The target is the bacterial CRISPR type III-B/RAMP module-associated protein Cmr5.

Target sequence: MDAPTFENLDLACARVGKTIAERPSKELENLITSALTVLEEQGIYALFLFLKTRGGSGEGEKVTKKIYKFLQQTPQQAPLLPDNADVFTSLQRMAKDLDKLLLARDLVRQTLVYARYHARVPQNSEVRT

Starting antibody Fv, with its heavy and light chains each numbered sequentially: VH: QVQLVQSGAELKKPGSSVKVSCKASGYTDTYSWINWVKQAPGQGLEWIGRINYNIGNTHYNQDFKDKATLTVDKSTNTAYMELSSLRSEDTAVYYCARDSVTDGEDWGQGTLVTVSS VL: DIQMTQSPSTLSASVGDRVTITCKASENIGSDLSWYQQKPGKAPKLLIYGANDLQTGVPSRFSGSGSGTDFTLTISSLQPDDFATYYCGQDYTQTITFGQGTKVEVK

Computed backbone of the complex, before any changes:
């Protein structure tokens, strides 16, 4: 484990999680909660499939896009999804390397945990002009 | 806040090449994708391709794969686009744009490349 | 490649008018649509991303709506600073594509 990379990765998850929940809502909070359950029970490929099938409202697709972009850039020296393929093709290629797969799952889980905290903070959603 | 500063206007003859630079300022050595966009006079926007700043891998619009070459120099925080075998239809303003998962988009000011006989 | 078609190509409006610009995608792109404003001699400026999310620093008179193939940019009360050309762009596929632009000019 590269010590500087570990510290930066938690901060990266926090920043992306905040961006996912930039406009908090109950719908988004519920989606993230469900997504975390899918990730924990079924894995990262199932998570992306779940978000895609919830994409009719647009929220699942937006979450998918943020997570995919994050994995395309992270870790800094060896991004987990460095290609320009569709997300499912990229995930299949990554899945050939167990260490990368486990790291991706950890990064996505932590990012969604941060996003859920931001989606739960009703102070911003309760303030109206 | 990241600012992208592009190199100055270029006047070129057909058949020559040009290398446009895009330097990030106020920017530490963090990764992002740098996109390049063409805008011919009086026309809309056309995506050329992108390069991952940290590892240098590239993705090209098929229409530009034989025209444009994207590179980065991490020691100077500068991305480059080289256009080869210039023709009059390559006359355009060329933009670089940083795409970050957390910071939105930053655009350079544009570089006018003029190709004339 | 996904084609993006904007309408109208040119729009004449007065300060205070409600302005509506549409963008149609040739295929379903979900919500992966951005709106850009460009003034002569300047780079494009991101206004809206994700079809309806307002970029930080963009006035609230700008809004976006739509999903799938049909998208709309609305300026609720046009200001003098809003006379510009507007572009939609999709980032759903591996090749980013833009609409041909809509010029909003003074009536």
């Amino acid at each position: 484990m590269d010590a500087p990379t570990f510290e930066n990765l938690d901060l990266a998850c926090a920043r992306v999680g905040k961006t996912i929940a930039e406009r908090p809502s109950k719908e988004l909070e519920n989606l993230i909660t469900s997504a975390l359950t899918v990730l924990e029970e079924q894995g990262i490929y199932a998570l992306f499939l779940f978000l895609k099938t919830r994409g009719g409202s647009g929220e699942g697709e937006k979450v998918t896009k943020k997570i995919y972009k994050f994995l395309q850039q992270t870790p800094q020296q060896a991004p987990l999804l460095p290609d320009n393929a569709d997300v499912f093709t990229s995930l299949q290629r990554m899945a050939k390397d167990l260490d990368k797969l486990l790291l991706a799952r950890d990064l996505v889980r932590q990012t969604l945990v941060y996003a859920r905290y931001h989606a739960r903070v009703p102070q911003n959603s309760e303030v109206r002009t | 806040q990241v600012q992208l500063v592009q190199s100055g206007a270029e006047l070129k003859k057909p058949g020559s090449s040009v290398k446009v630079s895009c330097k990030a300022s106020g920017y530490t050595d963090t990764y992002s994708w740098i996109n390049w966009v063409k805008q011919a006079p009086g026309q809309g926007l056309e995506w050329i391709g992108r390069i991952n700043y940290n590892i240098g891998n590239t993705h090209y619009n098929q229409d530009f794969k034989d025209k444009a070459t994207l590179t980065v120099d991490k020691s100077t925080n500068t991305a480059y686009m080289e256009l080869s075998s210039l023709r009059s239809e390559d006359t355009a303003v060329y933009y670089c744009a940083r795409d970050s998962v957390t910071d939105g988009e930053d655009w350079g000011q544009g570089t006018l490349v003029t190709v004339s006989s | 490649d996904i084609q993006m078609t904007q309408s109208p190509s040119t729009l004449s409006a007065s300060v205070g008018d409600r302005v509506t610009i549409t963008c149609k995608a040739s295929e379903n792109i979900g919500s992966d649509l951005s709106w850009y404003q460009q003034k002569p001699g300047k780079a494009p400026k991101l206004l809206i991303y994700g079809a309806n999310d307002l970029q930080t620093g963009v006035p609230s008179r700008f809004s976006g709506s739509g999903s799938g193939t049909d998208f709309t940019l609305t300026i609720s009360s046009l200001q003098p600073d809003d006379f510009a050309t507007y572009y939609c762009g999709q980032d759903y596929t591996q090749t980013i594509t833009f609409g041909q632009g809509t010029k909003v000019e003074v009536k």

Every structure and binding change here is computed rather than measured, reflecting how a prediction model rates each variant's interface.

## Light D53I and T56S

We begin with light D53I and T56S, and predicted binding is far weaker. In the starting design, light Asp53 in CDR-L2 lies against the target's Arg23 and forms salt bridges with it and Lys62, while light Thr56 only grazes target Glu22. After the substitutions, the model cannot place the antibody with confidence. Isoleucine has no charge to offer those basic residues, which makes it the likelier culprit, although the two changes arrive together. We keep the starting design.

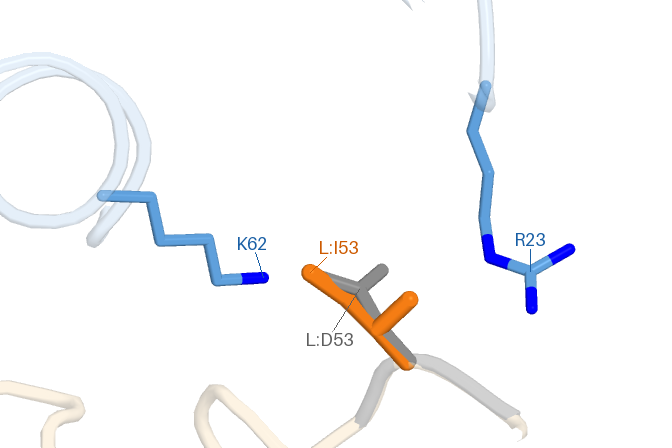
Light D53I is laid onto the earlier pose beside target Arg23 and Lys62, with the old side chain gray, the new one orange and the target's residues blue. Here and below, any dashes link polar atoms that lie close in one sampled model; some don't hold up in repeat predictions, and the text doesn't count them.

## Heavy T102S

Heavy T102S, in CDR-H3, ranks far worse than the starting design. The threonine rests against the target's Arg15 and Val16, and with serine there is no reliable pose. Serine keeps the hydroxyl and lacks only a methyl group, so we can infer that some nonpolar bulk matters on this patch of helix.

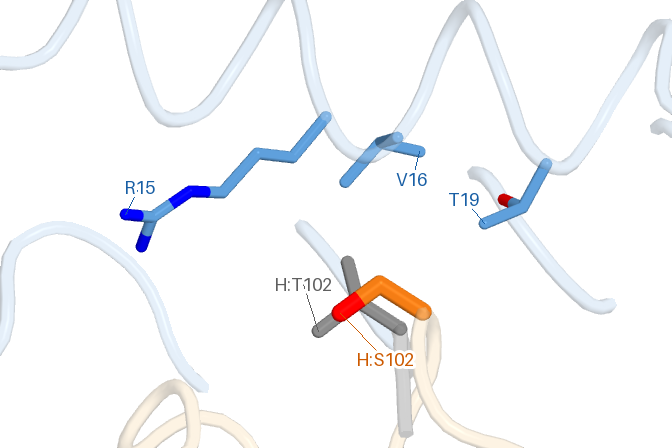
Heavy T102S is shown with target Arg15, Val16 and Thr19.

## Heavy N52Y

With heavy N52Y, predicted affinity is essentially unchanged. Asn52 in CDR-H2 hardly reaches the target's Gln72. Tyrosine extends farther, hydrogen bonding to the backbone of target Gln73 and lying against that residue and Pro79, while heavy Val101 also picks up Gln73. So the ring fits, but its extra contacts bring no advantage, and the starting design stays.

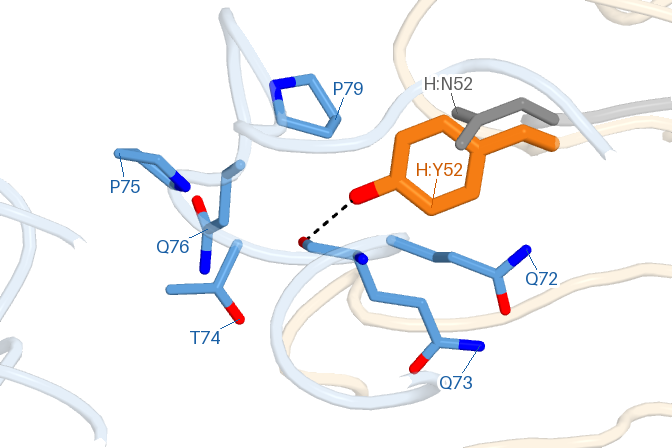
Heavy N52Y is shown near target Gln72, Gln73 and Pro79.

## Light D32L

Now take light D32L, which outperforms the starting design in silico. Asp32 in CDR-L1 touches the target's Lys65 without forming a salt bridge. Leucine spreads across target Glu61, Lys62 and Lys65. Why would a hydrophobic residue suit such charged neighbors? Their side chains have hydrocarbon stems, and leucine probably nestles against those while also removing a negative charge near Glu61.

Elsewhere, heavy Asn54 gains a hydrogen bond to target Gln73, and the light Leu54 backbone loses one to target Arg23. This variant becomes the best design so far.

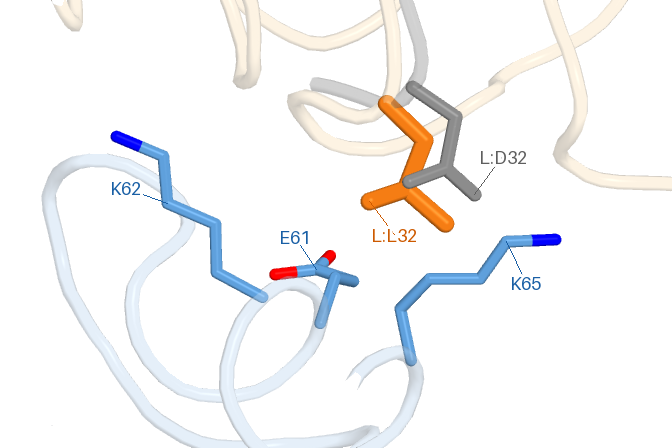
Light D32L is shown with target Glu61, Lys62 and Lys65.

## Heavy T102Y

Heavy T102Y ranks about level with the best design so far. Tyrosine covers the target's Arg15 and Val16, as threonine does, although heavy Tyr31 loses touch with target Thr74, and heavy Ser32 and Asn54 lose hydrogen bonds to target Gln73. Set beside the serine result, this suggests that the position needs a minimum of bulk and has room for more. Threonine stays.

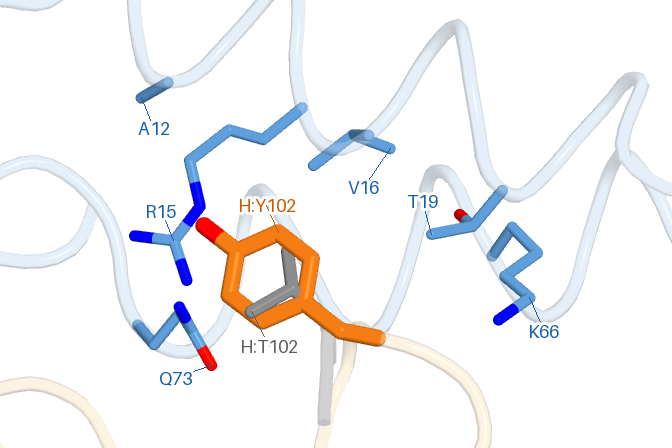
Heavy T102Y is shown with target residues including Arg15 and Val16.

## Heavy Y31V

For heavy Y31V, predicted binding is about the same. Tyr31 in CDR-H1 hydrogen bonds to the target's Glu7 and lies across Gln73, Thr74 and Gln76, whereas valine just brushes Gln73. Other contacts go too, including hydrogen bonds from heavy Thr30 to target Gln76 and from heavy Asn54 to target Gln73. The contacts do not explain why so much can be lost at so little cost. We retain the tyrosine.

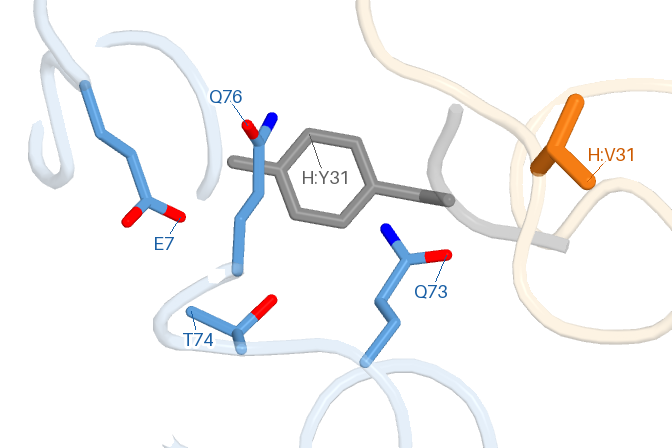
Heavy Y31V is shown with target Glu7, Gln73, Thr74 and Gln76.

## Heavy I55K and N57L

Heavy I55K and N57L together are predicted to bind far worse than the best design so far. In CDR-H2, Ile55 sits on the target's Pro79 and Pro82, and Asn57 hydrogen bonds to the Pro82 backbone. Lysine keeps only Pro79, and leucine touches Pro82 but has no side-chain group to make that bond.

Around them, heavy Trp33, Asn52 and Asn54 lose hydrogen bonds to target Gln72 or Gln73, and heavy Arg50 comes close to the like-charged target Lys69. Despite some new contacts elsewhere, this proline-rich loop seems to prefer the original nonpolar and polar pairing. We cannot divide the blame, and neither substitution is kept.

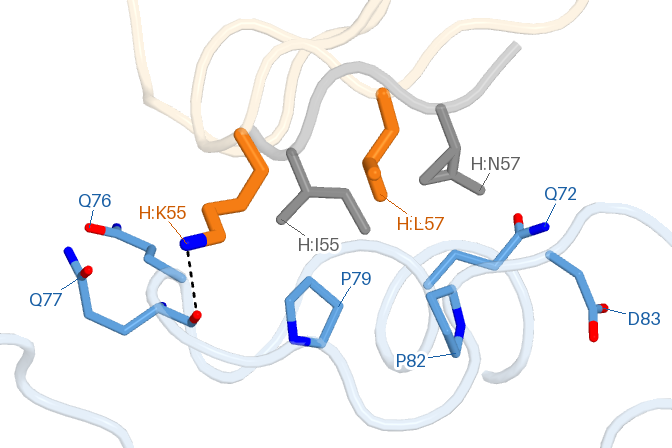
Heavy I55K and N57L are shown with target residues including Pro79 and Pro82.

## Heavy D29L and N54F

When we combine heavy D29L and N54F, predicted affinity increases. Position 29 in CDR-H1 has no stable contact with the target before or after. In CDR-H2, Asn54 gives up its hydrogen bond to the target's Gln73, and phenylalanine lies against Gln76 and Gln77, whose flat amide groups can suit an aromatic ring.

Heavy Tyr31 adds contact with target Glu7 and a backbone hydrogen bond to Gln76, and heavy Trp33 settles against target Gln73. Hydrogen bonds from heavy Thr30, Trp33 and Asn52 are lost. The phenylalanine offers the more direct explanation, but Leu29 could help by shaping its loop. Both are carried into the new best design so far.

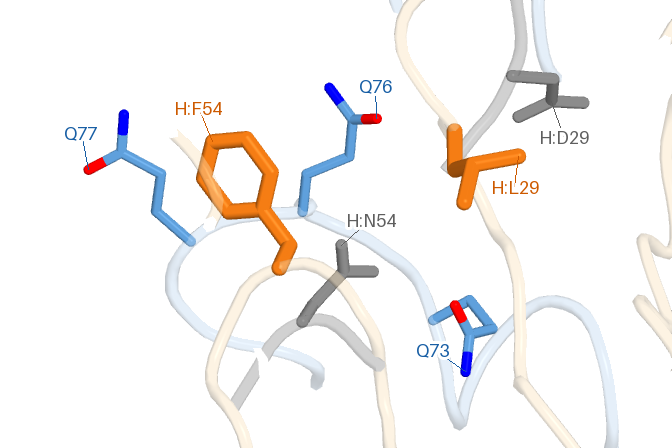
Heavy N54F and D29L are shown with target Gln73, Gln76 and Gln77.

## Heavy S32Y and light G30S

Heavy S32Y with light G30S underperforms the best design so far in silico. The backbone of heavy Ser32 hydrogen bonds to the target's Gln73, which tyrosine scarcely touches. Next door, heavy Tyr31 loses target Ala12, Thr74 and its backbone bond to Gln76. Light Ser30 does make fuller contact with target Glu61 than glycine did. A plausible reading is that the bulky ring unsettles CDR-H1 and outweighs that gain, though neither change is tested alone. We keep neither.

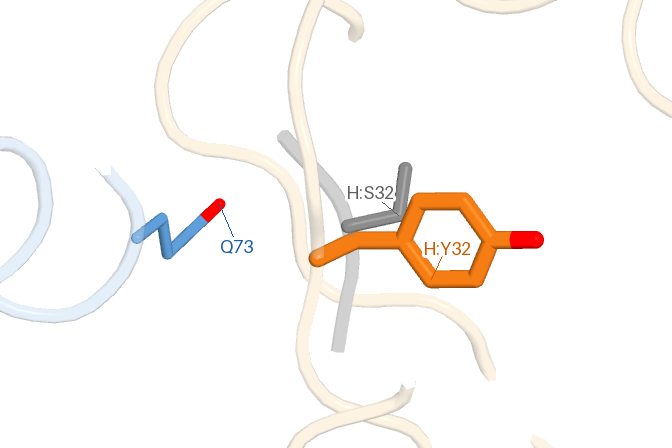
Heavy S32Y is shown with target Gln73.

## Heavy T30L and V101L

The pair heavy T30L and V101L ranks worse than the best design so far. Leu30 leans on the target's Gln76, which threonine only skimmed, while heavy Tyr31 loses its backbone hydrogen bond to that glutamine. In CDR-H3, Leu101 meets target Val16, Lys69 and Phe70, just as valine does. Leu30 may be disturbing its neighbor, or the longer Leu101 may fit less snugly. The pair is set aside.

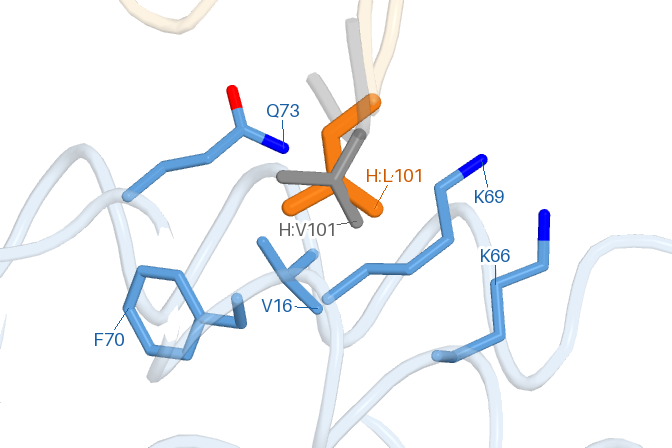
Heavy V101L is shown with target residues including Val16, Lys69 and Phe70.

## Light L32H

With light L32H, predicted affinity decreases sharply. Leucine rests on the target's Lys62 and Lys65, but histidine holds no lasting contact. Light Asp91 also loses its packing and backbone hydrogen bond with target Lys65, and light Asp53 shifts its packing from target Arg23 to Lys62. Leucine now ranks above both aspartate and histidine here, which supports the idea that these lysine stems favor an aliphatic partner. Leucine stays.

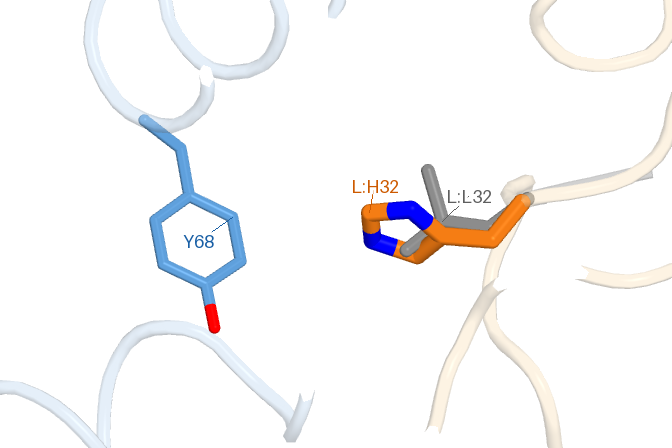
Light L32H is shown with target Tyr68, with the old binder laid onto the new pose.

## Heavy R50S

Heavy R50S is predicted to bind worse than the best design so far. Arg50 in CDR-H2 hydrogen bonds to the target's Asn84, and serine, presumably too short, finds no steady partner. Heavy His59 also loses a bond to the target's Pro82 backbone, and light Asp91 loses its salt bridge to target Lys65. New hydrogen bonds to target Gln72, Gln73 and Arg23 evidently do not compensate, so we keep the arginine.

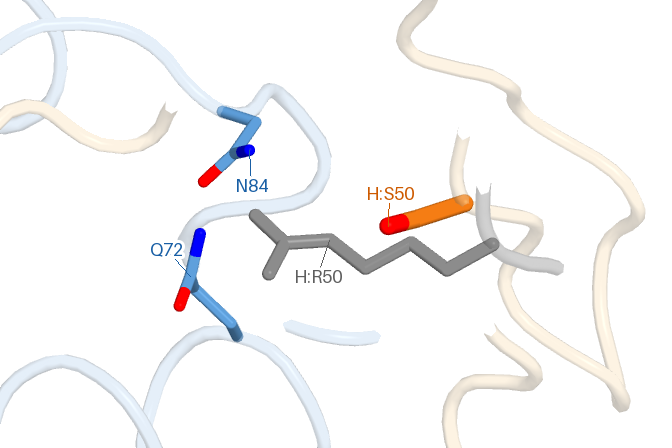
Heavy R50S is shown with target Gln72 and Asn84.

## Heavy V101T and light G50R

Put heavy V101T together with light G50R, and the variant ranks far worse than the best design so far. Heavy Val101 sits against the target's Val16, Lys69 and Phe70, and the light Gly50 backbone hydrogen bonds to target Lys62. The variant yields no trustworthy pose. Threonine brings a hydroxyl to a largely nonpolar site, while arginine brings bulk and positive charge beside a lysine. Either could be responsible, and neither is kept.

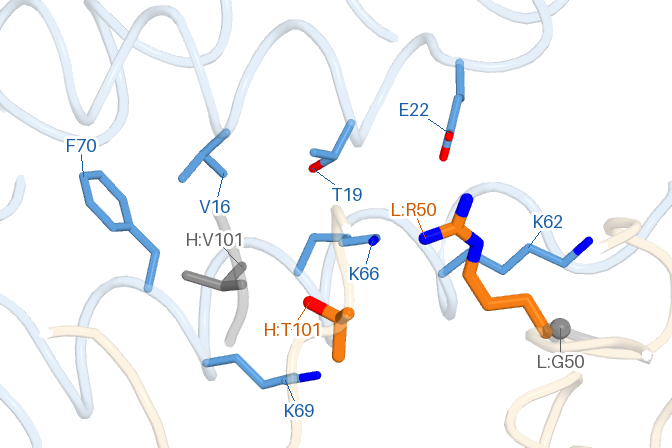
Heavy V101T and light G50R are laid onto the earlier pose near target residues including Val16, Lys62, Lys69 and Phe70.

## Heavy D99E and light T56N

Heavy D99E with light T56N leaves predicted affinity about where it was. Glutamate preserves the CDR-H3 salt bridge to the target's Lys69, and light Asp91 gains one to the same lysine. Light Asn56 is as marginal to target Glu22 as threonine was. Apparently either acid can serve at heavy 99, and the best design so far stands.

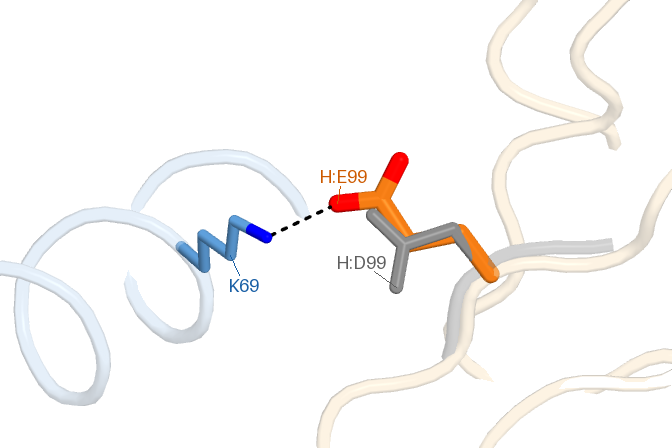
Heavy D99E is shown with target Lys69.

## Heavy V101Y

For heavy V101Y, predicted binding is weaker. Tyrosine keeps valine's contacts with the target's Val16, Lys69 and Phe70, and adds packing and a backbone hydrogen bond with Gln73. However, heavy Tyr31 loses target Ala12 and its bond to Gln76, and heavy Arg50 loses target Asn84, although heavy His59 gains a bond to the target's Asp83 backbone. The large ring probably fits at the expense of neighboring loops, so valine stays.

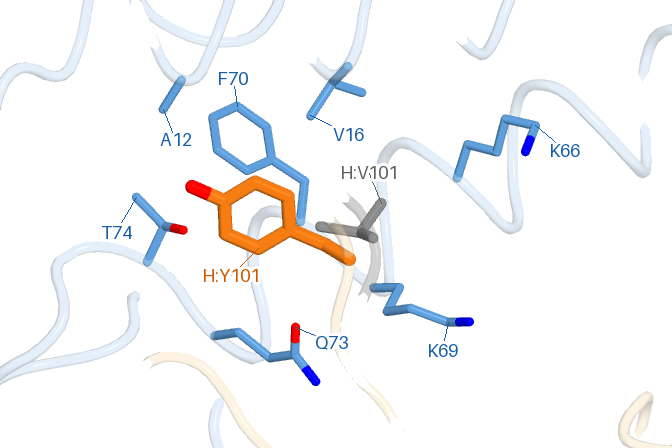
Heavy V101Y is shown with target residues including Val16, Lys69, Phe70 and Gln73.

## Heavy W33F and light G30Y

Heavy W33F with light G30Y ranks better than the best design so far. In CDR-H1, tryptophan touches the target's Gln73, while the smaller phenylalanine meets both Gln72 and Gln73. In CDR-L1, glycine barely reaches target Glu61, while tyrosine lies against both Glu61 and Lys52.

Light Ser31, Leu32 and Ser67 also gain contact with target Gly58, Glu61 and Ser57, respectively. Some polar links go, including the salt bridge from light Asp91 to target Lys65. Broader packing seems to outweigh those losses, though we cannot credit either ring alone. We carry both forward.

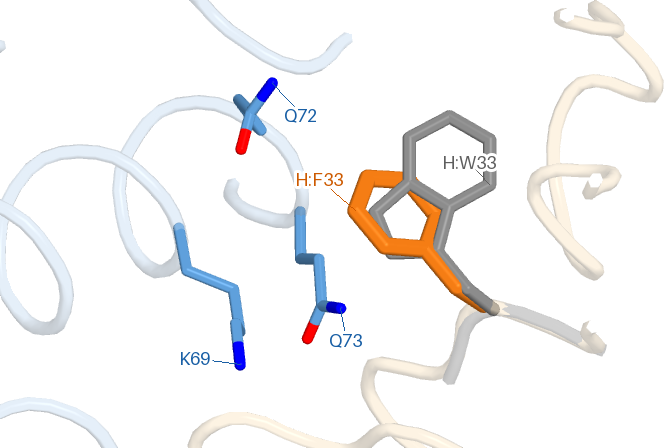
Heavy W33F is shown with target Lys69, Gln72 and Gln73.

## Heavy I55T and light D53N

Heavy I55T with light D53N underperforms the best design so far in silico. Heavy Ile55 spans the target's Gln77 and Pro79, and threonine keeps only the proline. Light Asn53 still touches and hydrogen bonds to target Arg23, but being neutral, it forfeits the salt bridges to Arg23 and Lys62.

Heavy Arg50 trades target Asn84 for the Asp83 backbone, and heavy Tyr31 and Asn57 lose hydrogen bonds to target Gln76 and Pro82. Reduced packing and lost charge could each contribute, and neither substitution is kept.

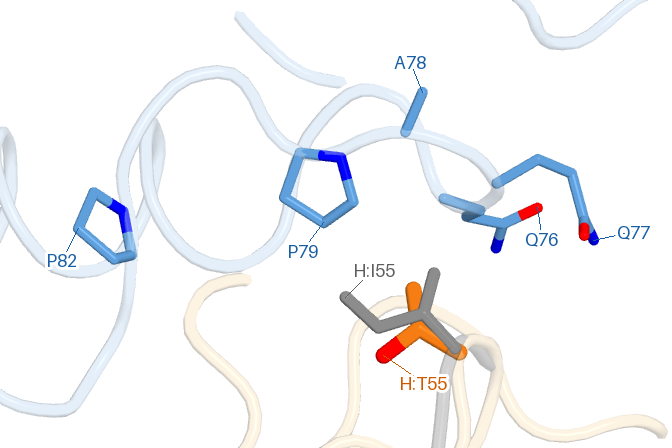
Heavy I55T is shown with target residues including Gln77 and Pro79.

## What the predictions favor

The best design overall carries heavy D29L, W33F and N54F with light G30Y and D32L. It ranks far better than the start, and its predicted interface is confident.

Its sequence is: VH: QVQLVQSGAELKKPGSSVKVSCKASGYTLTYSFINWVKQAPGQGLEWIGRINYFIGNTHYNQDFKDKATLTVDKSTNTAYMELSSLRSEDTAVYYCARDSVTDGEDWGQGTLVTVSS VL: DIQMTQSPSTLSASVGDRVTITCKASENIYSLLSWYQQKPGKAPKLLIYGANDLQTGVPSRFSGSGSGTDFTLTISSLQPDDFATYYCGQDYTQTITFGQGTKVEVK

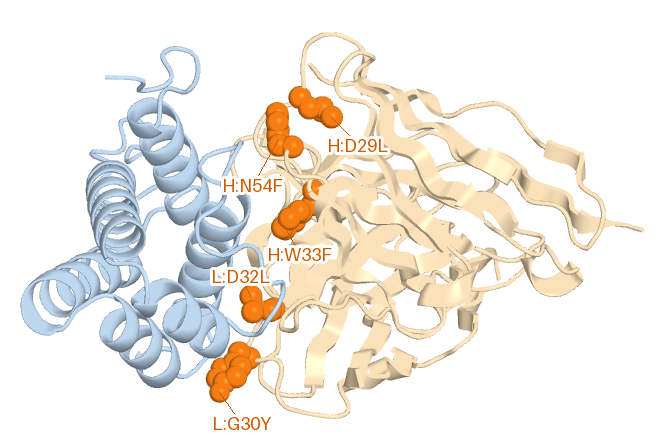
The final complex is shown with the target pale blue, the binder pale orange and the side chains that differ from the start as orange spheres.

So what does Cmr5 want from a binder? On the light chain, the predictions favor an aliphatic residue at 32 against the stems of target Glu61, Lys62 and Lys65, which is the only gain traced to a single substitution. They also appear to favor an acid at light 53 for target Arg23 and Lys62, and a ring at light 30 beside target Lys52 and Glu61.

In CDR-H3, they favor a compact hydrophobic residue at heavy 101 against target Val16 and Phe70, and more bulk than serine at heavy 102 against target Arg15. Either acid appears to work at heavy 99 for target Lys69. Farther along the target, the favored arrangement has phenylalanines at heavy 33 and 54 on Gln72, Gln73 and Gln76, isoleucine at heavy 55 on Pro79, and hydrogen bond donors at heavy 50 and 57 for Asn84 and the Pro82 backbone. The evidence for many of these comes from paired substitutions, so it is less certain.

The clearest things to avoid are histidine at light 32, serine at heavy 50 or 102, and tyrosine at heavy 101. Paired variants also caution against neutralizing light 53, enlarging light 50 or heavy 32, and making heavy 55 or 101 polar. Across this surface, the predictions favor added packing when it leaves the neighboring loops well seated.